# Editing a nanobody against a SnoaL-like domain-containing protein

The starting design was a 114-residue nanobody that met its target, a SnoaL-like domain-containing protein, with all three CDR loops and part of its framework.

Target sequence: MNAGVKDAISNIWRAAMIEKGFAEKFARDWIESWNSHDLDRILSHYSDQFEMSSPKIIQIAGEPSGTLKGKRAVGSYWRKALELIPDLRFELVTTLIGVGSITLYYKSAGGQLAAEVFYFGPDHKVFKAYAHYSLK

Starting nanobody: QVQLVESGGGLVQAGGSLRLSCAASGSTLDAYRMGWYRQAPGKQRELVAAIFDNGRINYADSVKGRFTLSRDNAKNTVYLQMNSLKPEDTAVYYCNVIGDGIYWGQGTQVTVSS

Backbone model:
Amino acid sequence: MNAGVKDAISNIWRAAMIEKGFAEKFARDWIESWNSHDLDRILSHYSDQFEMSSPKIIQIAGEPSGTLKGKRAVGSYWRKALELIPDLRFELVTTLIGVGSITLYYKSAGGQLAAEVFYFGPDHKVFKAYAHYSLK
Amino acid sequence: QVQLVESGGGLVQAGGSLRLSCAASGSTLDAYRMGWYRQAPGKQRELVAAIFDNGRINYADSVKGRFTLSRDNAKNTVYLQMNSLKPEDTAVYYCNVIGDGIYWGQGTQVTVSS
Repeated sequence: MNAGVKDAISNIWRAAMIEKGFAEKFARDWIESWNSHDLDRILSHYSDQFEMSSPKIIQIAGEPSGTLKGKRAVGSYWRKALELIPDLRFELVTTLIGVGSITLYYKSAGGQLAAEVFYFGPDHKVFKAYAHYSLK
Repeated sequence: QVQLVESGGGLVQAGGSLRLSCAASGSTLDAYRMGWYRQAPGKQRELVAAIFDNGRINYADSVKGRFTLSRDNAKNTVYLQMNSLKPEDTAVYYCNVIGDGIYWGQGTQVTVSS
């Protein structure tokens, strides 16, 4: 196996592995960024071209697909949500680790339970996120 | 198309009471969040009180103990009972609903004279 192929395999495994320390820091920082209502701090967790999917995108952003792409579009949606819900506060319940991914289980605005799956690229930024909410 | 019908504003003496109502037509019975915001002259719009579909209610600190938000799910209506009114409560009060979209009322004036 030549050095180029070995390096490529190592990079694949490195990108797929989520260290416990990183997951714990990400969970804390992500929750704190939302609870600070600091949009720039929230967005700092994400790549420029990230994809966000959520039922709340349909409700708040008016996008029927429930999906937005890029910091500009998602940032505009999040600014609107923070302005609309100035009492928004999240409460972490637990953090789950997957392949190249972290799931945060938390109480969202109004205490609605949410599970949000975050996929990380090689730069340790989120490039895809999918939010799920409890049934009423 | 959702329409919001606000009522109950007006002029009242300090220490008095008013009851605002906001009826949402055309929305589902299960609006995610309904509530009231207010904007005084020269100030930013601020949350007064909101109720979520799980029944949780949040109040601004400035109105806790004086204002009570309630919801009639059968009528898709929220009520804001405002007691012990102060001149500082003078503002345009806006109903807000988050359901299948975001909806705002046209606003109703509340004026509290000293």

Residues are numbered sequentially along each chain, not by an antibody scheme. All structures and binding changes here were predicted by computation, not observed.

The binder's CDR3 lay against the target's helical residues Q59, I60, K80 and L84, and framework Y37 and W104 also met L84. CDR2 covered target A109 and G110 and reached D87 and K136. CDR1 spanned these regions, touching target K56, L84, I85, D87, A109 and K136. Each candidate was made from the best design so far, called the parent, and compared with it.

## D to W at position 53

The binder bearing this edit was predicted to engage the target far less tightly than the parent. In CDR2, D53 had packed against target K136, and with tryptophan no reliable pose emerged. Trading a small acid for a bulky ring beside a lysine may have cost both room and charge complementarity.

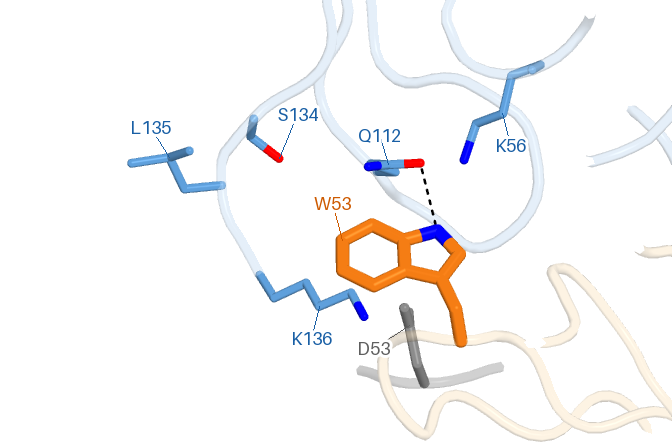
D to W at position 53 near target K56, Q112 and K136, with the old side chain gray, the new one orange and target residues blue. Here and below, any dashes link polar atoms that lie close in one sampled model; the text goes by what most predictions agree on, which may be fewer bonds.

## D to E at position 30

This edit was annotated as strongly affinity-reducing in the prediction. D30, in CDR1, had formed a salt bridge with target K136, but the candidate could not be placed with confidence. Glutamate keeps the charge and adds only a methylene, so reach may have mattered, though the contacts did not explain so large a loss.

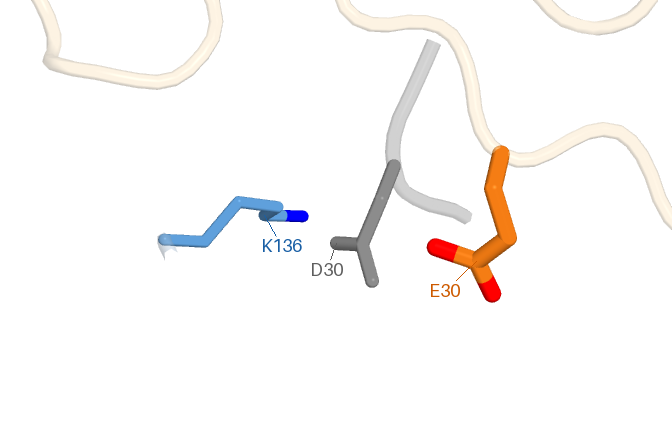
D to E at position 30, overlaid on the parent's pose beside target K136.

## I to L at position 102

Predicted affinity improved after this CDR3 edit, and the candidate became the parent. I102 had packed on target I60, K80 and L84, whereas L102 made a backbone-to-backbone hydrogen bond with target Q59. Binder Y37 gained packing on L84, while binder R33 lost its salt bridge to target D87. Moving the side-chain branch away from the backbone may have let the loop settle against Q59.

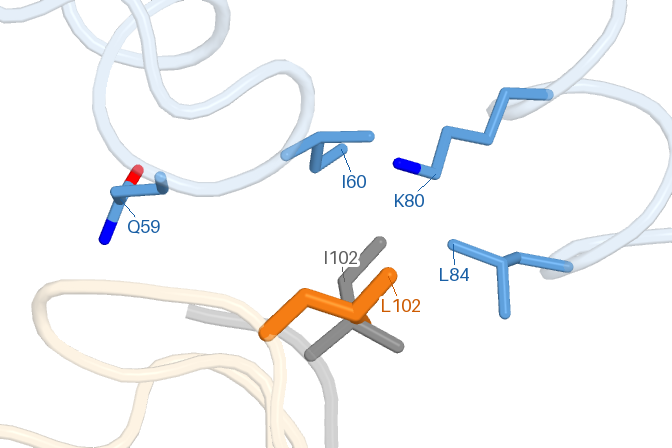
I to L at position 102, with target Q59, I60, K80 and L84.

## F to L at position 52

With this edit introduced, the computed verdict for binding was severe impairment. The CDR2 ring of F52 had rested on target A109 and G110, and leucine gave no dependable pose. Such small residues expose the target's backbone, which a flat ring probably covers better than a branched chain.

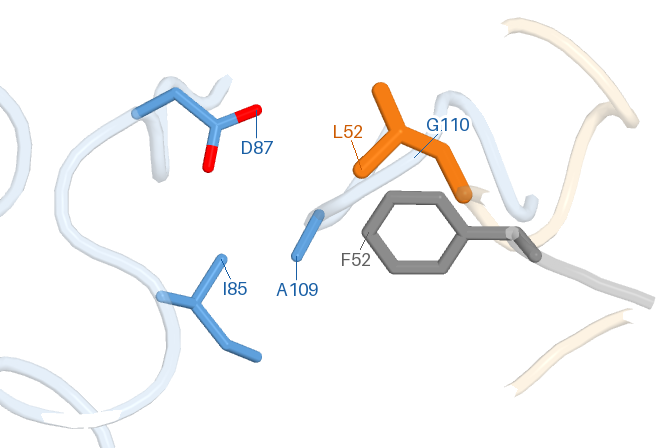
F to L at position 52, overlaid on the parent's pose near target A109 and G110.

## N to Y at position 58 and I to D at position 98

For this pair, the predicted call was greatly reduced binding. N58 in CDR2 had packed on and hydrogen-bonded to target D87, and I98 in CDR3 had packed on target Q59, I60 and L84. The candidate had no credible pose. Burying an acid against nonpolar side chains is usually costly, but this candidate alone could not separate the edits.

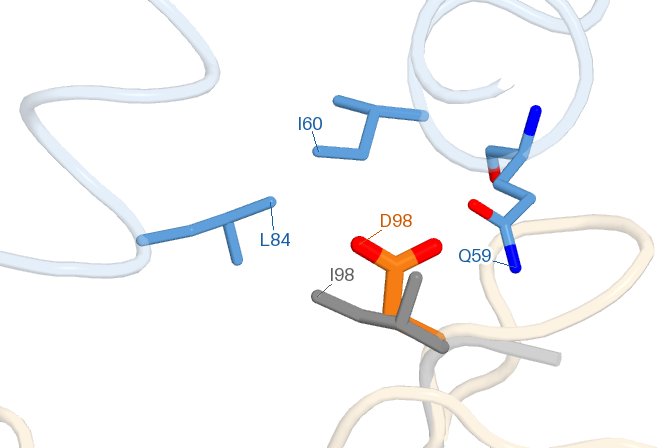
I to D at position 98, overlaid on the parent's pose with target Q59, I60 and L84.

## N to D at position 54 and G to T at position 101

The verdict on these edits was much weaker predicted binding. N54 in CDR2 had hydrogen-bonded to the backbone of target G110, and G101 in CDR3 had only grazed target Q59. No trustworthy pose remained. Aspartate lacks asparagine's hydrogen-bond donor, and threonine restricts a backbone that glycine leaves flexible, so either could have been responsible.

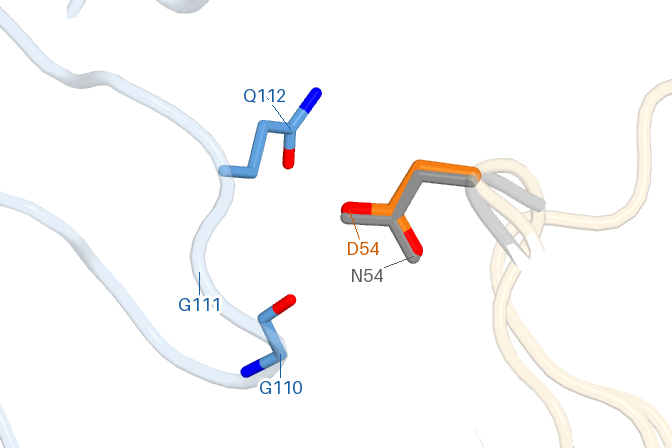
N to D at position 54, overlaid on the parent's pose near target G110, G111 and Q112.

## N to Y at position 58

The binder bearing this edit alone was predicted to engage the target about as tightly as the parent, which was retained. Y58 still packed on target D87 but lacked asparagine's hydrogen bond, so that bond appeared dispensable. This also pointed to I to D at position 98 as the likely source of harm in the earlier pair.

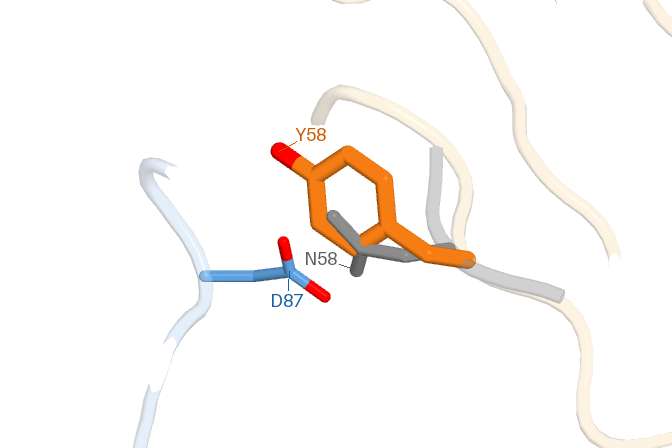
N to Y at position 58, beside target D87.

## Y to S at position 32

The computed annotation for this CDR1 edit was sharply affinity-reducing. Y32 had packed on target K56 and Q112 and hydrogen-bonded to the backbone of target A109. With serine, the pose became uncertain. Serine keeps a hydroxyl, but presumably could neither carry it far enough nor replace the ring's packing.

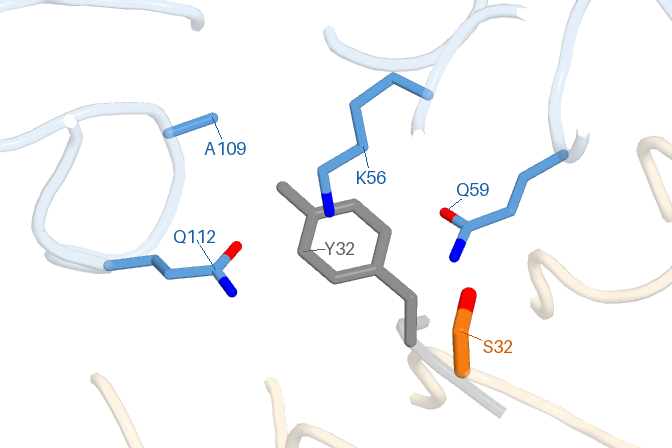
Y to S at position 32, with target K56, Q59, A109 and Q112.

## N to L at position 54 and G to S at position 99

Modelled affinity improved after these edits, and both were carried forward. Position 54 exchanged its hydrogen bond to the backbone of target G110 for packing on target G111 and Q112. In CDR3, S99 kept the backbone hydrogen bond that G99 had made to target Q59. Leucine may have fitted the surface better, or serine may have steadied the loop; neither was tested alone.

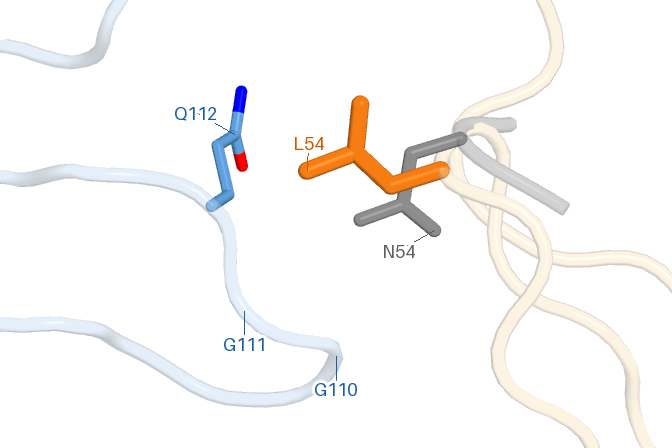
N to L at position 54, with target G110, G111 and Q112.

## R to A at position 33

Introducing this CDR1 edit brought a large predicted impairment in binding. In the parent, R33 packed on target I85, and the alanine candidate found no convincing pose. Arginine's long chain offers nonpolar surface as well as charge, and a methyl group was probably too short to substitute.

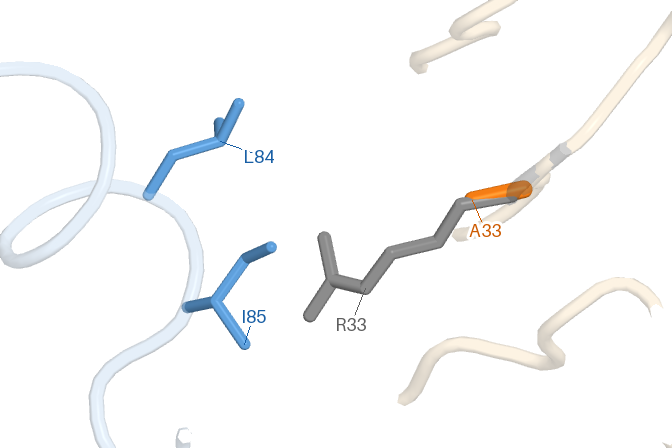
R to A at position 33, overlaid on the parent's pose with target L84 and I85.

## F to Y at position 52

The predicted call for this edit was enhanced binding, making the candidate the new parent. Y52 preserved the ring's packing on target A109 and G110 and added a hydrogen bond to target D87. The hydroxyl apparently reached a nearby acceptor without sacrificing the flat contact.

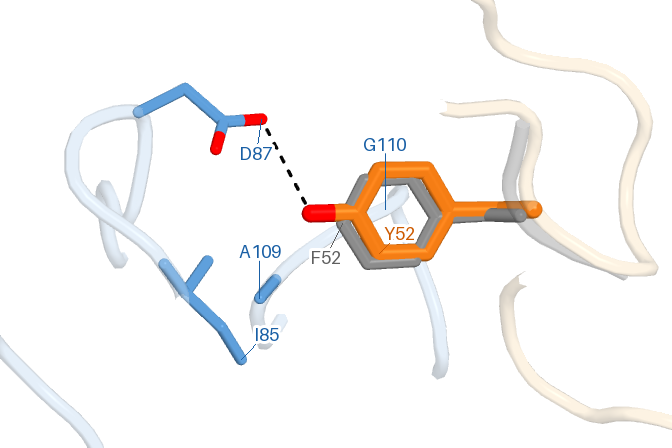
F to Y at position 52, with target I85, D87, A109 and G110.

## L to I at position 54 and L to M at position 102

The computed verdict on this pair was greatly reduced binding. L54 had packed on target G111, and I54 touched Q112 as well. M102 packed on target K80, A81 and L84, but lost leucine's backbone hydrogen bond with target Q59.

Elsewhere, binder Y32 gave up its hydrogen bond to target A109 and its packing on Q112, moving onto Q59 and I60. Binder D30 gained a backbone hydrogen bond to Q59, and binder L47 left target P86. The binder seemed to have shifted into a poorer seat, though neither edit could be singled out.

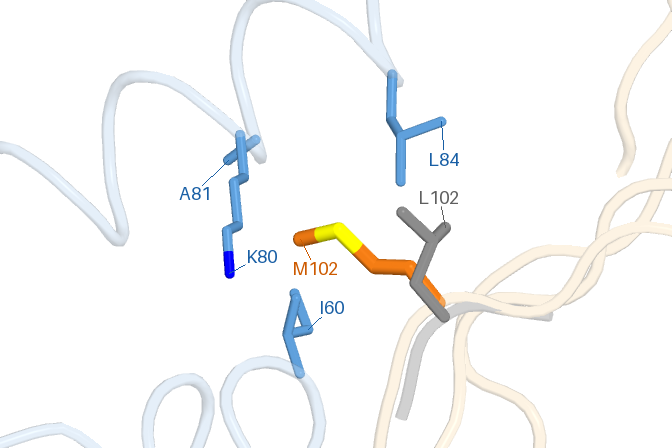
L to M at position 102, with the parent overlaid on the new pose near target I60, K80, A81 and L84.

## Y to L at position 52

The binder bearing this edit was expected to hold the target far less tightly than the parent. Y52 had packed on target A109 and G110 and hydrogen-bonded to target D87; leucine again left no reliable pose. Since phenylalanine had served here without a hydroxyl, the missing ring was the likelier cause.

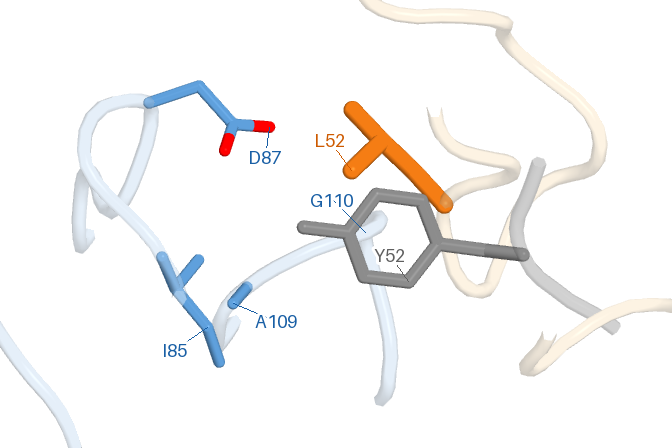
Y to L at position 52, overlaid on the parent's pose near target D87, A109 and G110.

## Y to L at position 32

This edit was annotated as strongly reducing predicted affinity. Where Y32 had packed on target K56 and Q112 and bonded to the A109 backbone, L32 merely brushed target K56, Q59, Q112 and K136. Together with the serine result, this suggested that neither a hydroxyl nor hydrophobicity alone could replace tyrosine.

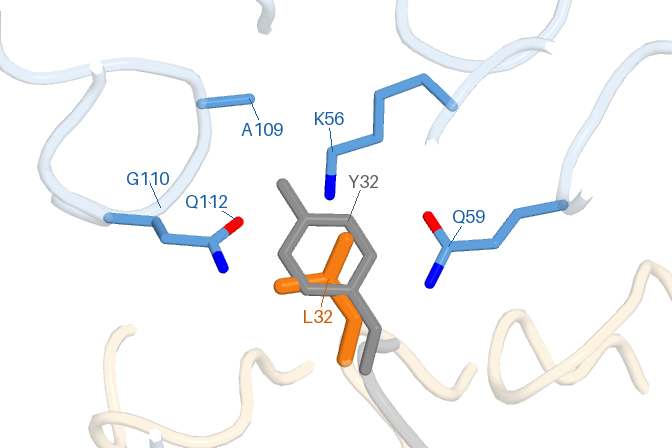
Y to L at position 32, with target K56, Q59, A109 and Q112.

## L to V at position 102

Predicted affinity was reduced after this edit. V102 packed on target I60 and L84, whereas L102 had packed on L84 and made the backbone hydrogen bond with target Q59. Binder Y32 lost packing on target K56 and Y37 on L84, although L47 gained packing on target D87. Of the residues tried here, only leucine made the Q59 bond, suggesting that its particular shape helped position the loop.

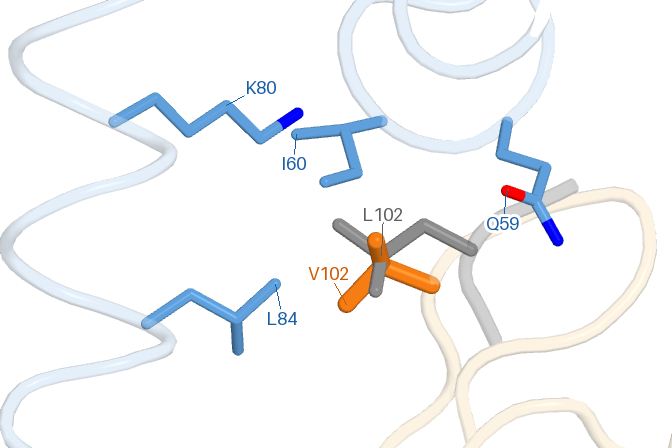
L to V at position 102, with target Q59, I60, K80 and L84.

## L to F at position 54

With this edit, the modelled verdict was a major impairment in binding. L54 had packed on target G111, while F54 lay against target G110, Q112 and K136, and binder Y32 lost its packing on Q112. The larger ring may have disturbed Y32, a reminder that touching more of the target need not mean fitting it better.

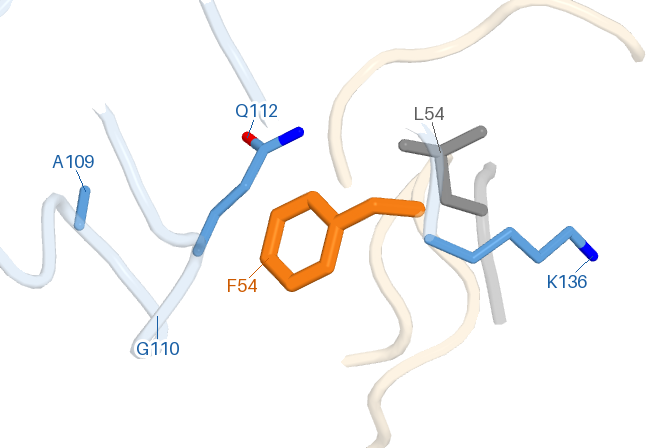
L to F at position 54, with the parent overlaid on the new pose near target G110, Q112 and K136.

## R to L at position 56

The predicted call for this CDR2 edit was essentially no effect on binding, and the parent stayed. L56 packed on target G110 just as R56 had, so the positive charge seemed to contribute little.

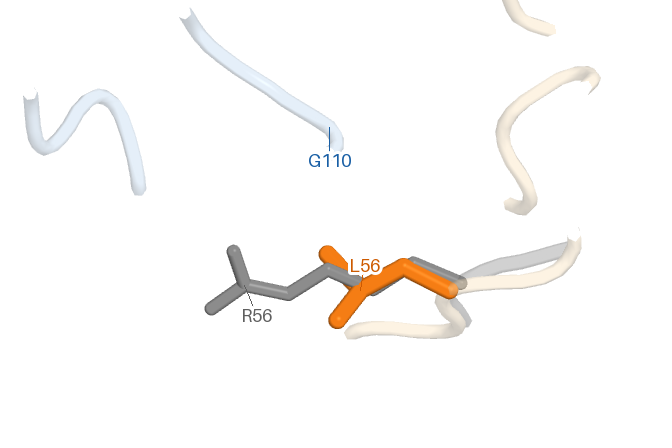
R to L at position 56, beside target G110.

## The final design

The best design carried F to Y at position 52, N to L at position 54, G to S at position 99 and I to L at position 102. It was predicted to bind far better than the start, with a confidently modelled interface in which binder R33 again formed its salt bridge with target D87.

Final nanobody: QVQLVESGGGLVQAGGSLRLSCAASGSTLDAYRMGWYRQAPGKQRELVAAIYDLGRINYADSVKGRFTLSRDNAKNTVYLQMNSLKPEDTAVYYCNVISDGLYWGQGTQVTVSS

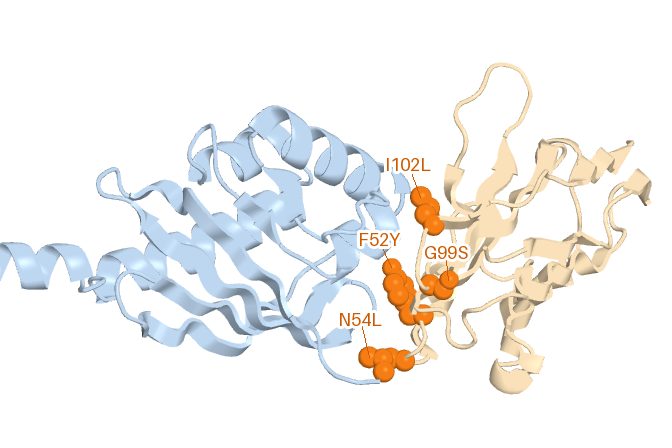
The final complex, with the target pale blue, the binder pale orange and side chains that differ from the start as orange spheres.

## What this target wants from a binder

Around target A109 and G110, the predictions favored aromatic side chains: tyrosine at binder position 32, and a ring at 52, preferably tyrosine to reach target D87. Near target Q59, I60 and L84, they favored nonpolar packing from binder I98 and L102, backed by framework Y37 and W104, with backbone hydrogen bonds to Q59 from positions 99 and 102. They also favored the long arginine at 33 against target I85, and leucine at 54 by target G111, introduced together with serine at 99. Binder positions 56 and 58 each tolerated the replacement tried.

The predictions argued against removing the rings at 32 or 52, shortening 33 or 102, putting a bulky ring at 53 or 54 and, less directly, placing an acid at 98. They also favored leaving binder D30 alone, although it was not among the final contacts. Even conservative edits changed predicted binding in either direction, so shape appeared to matter as much as chemical class.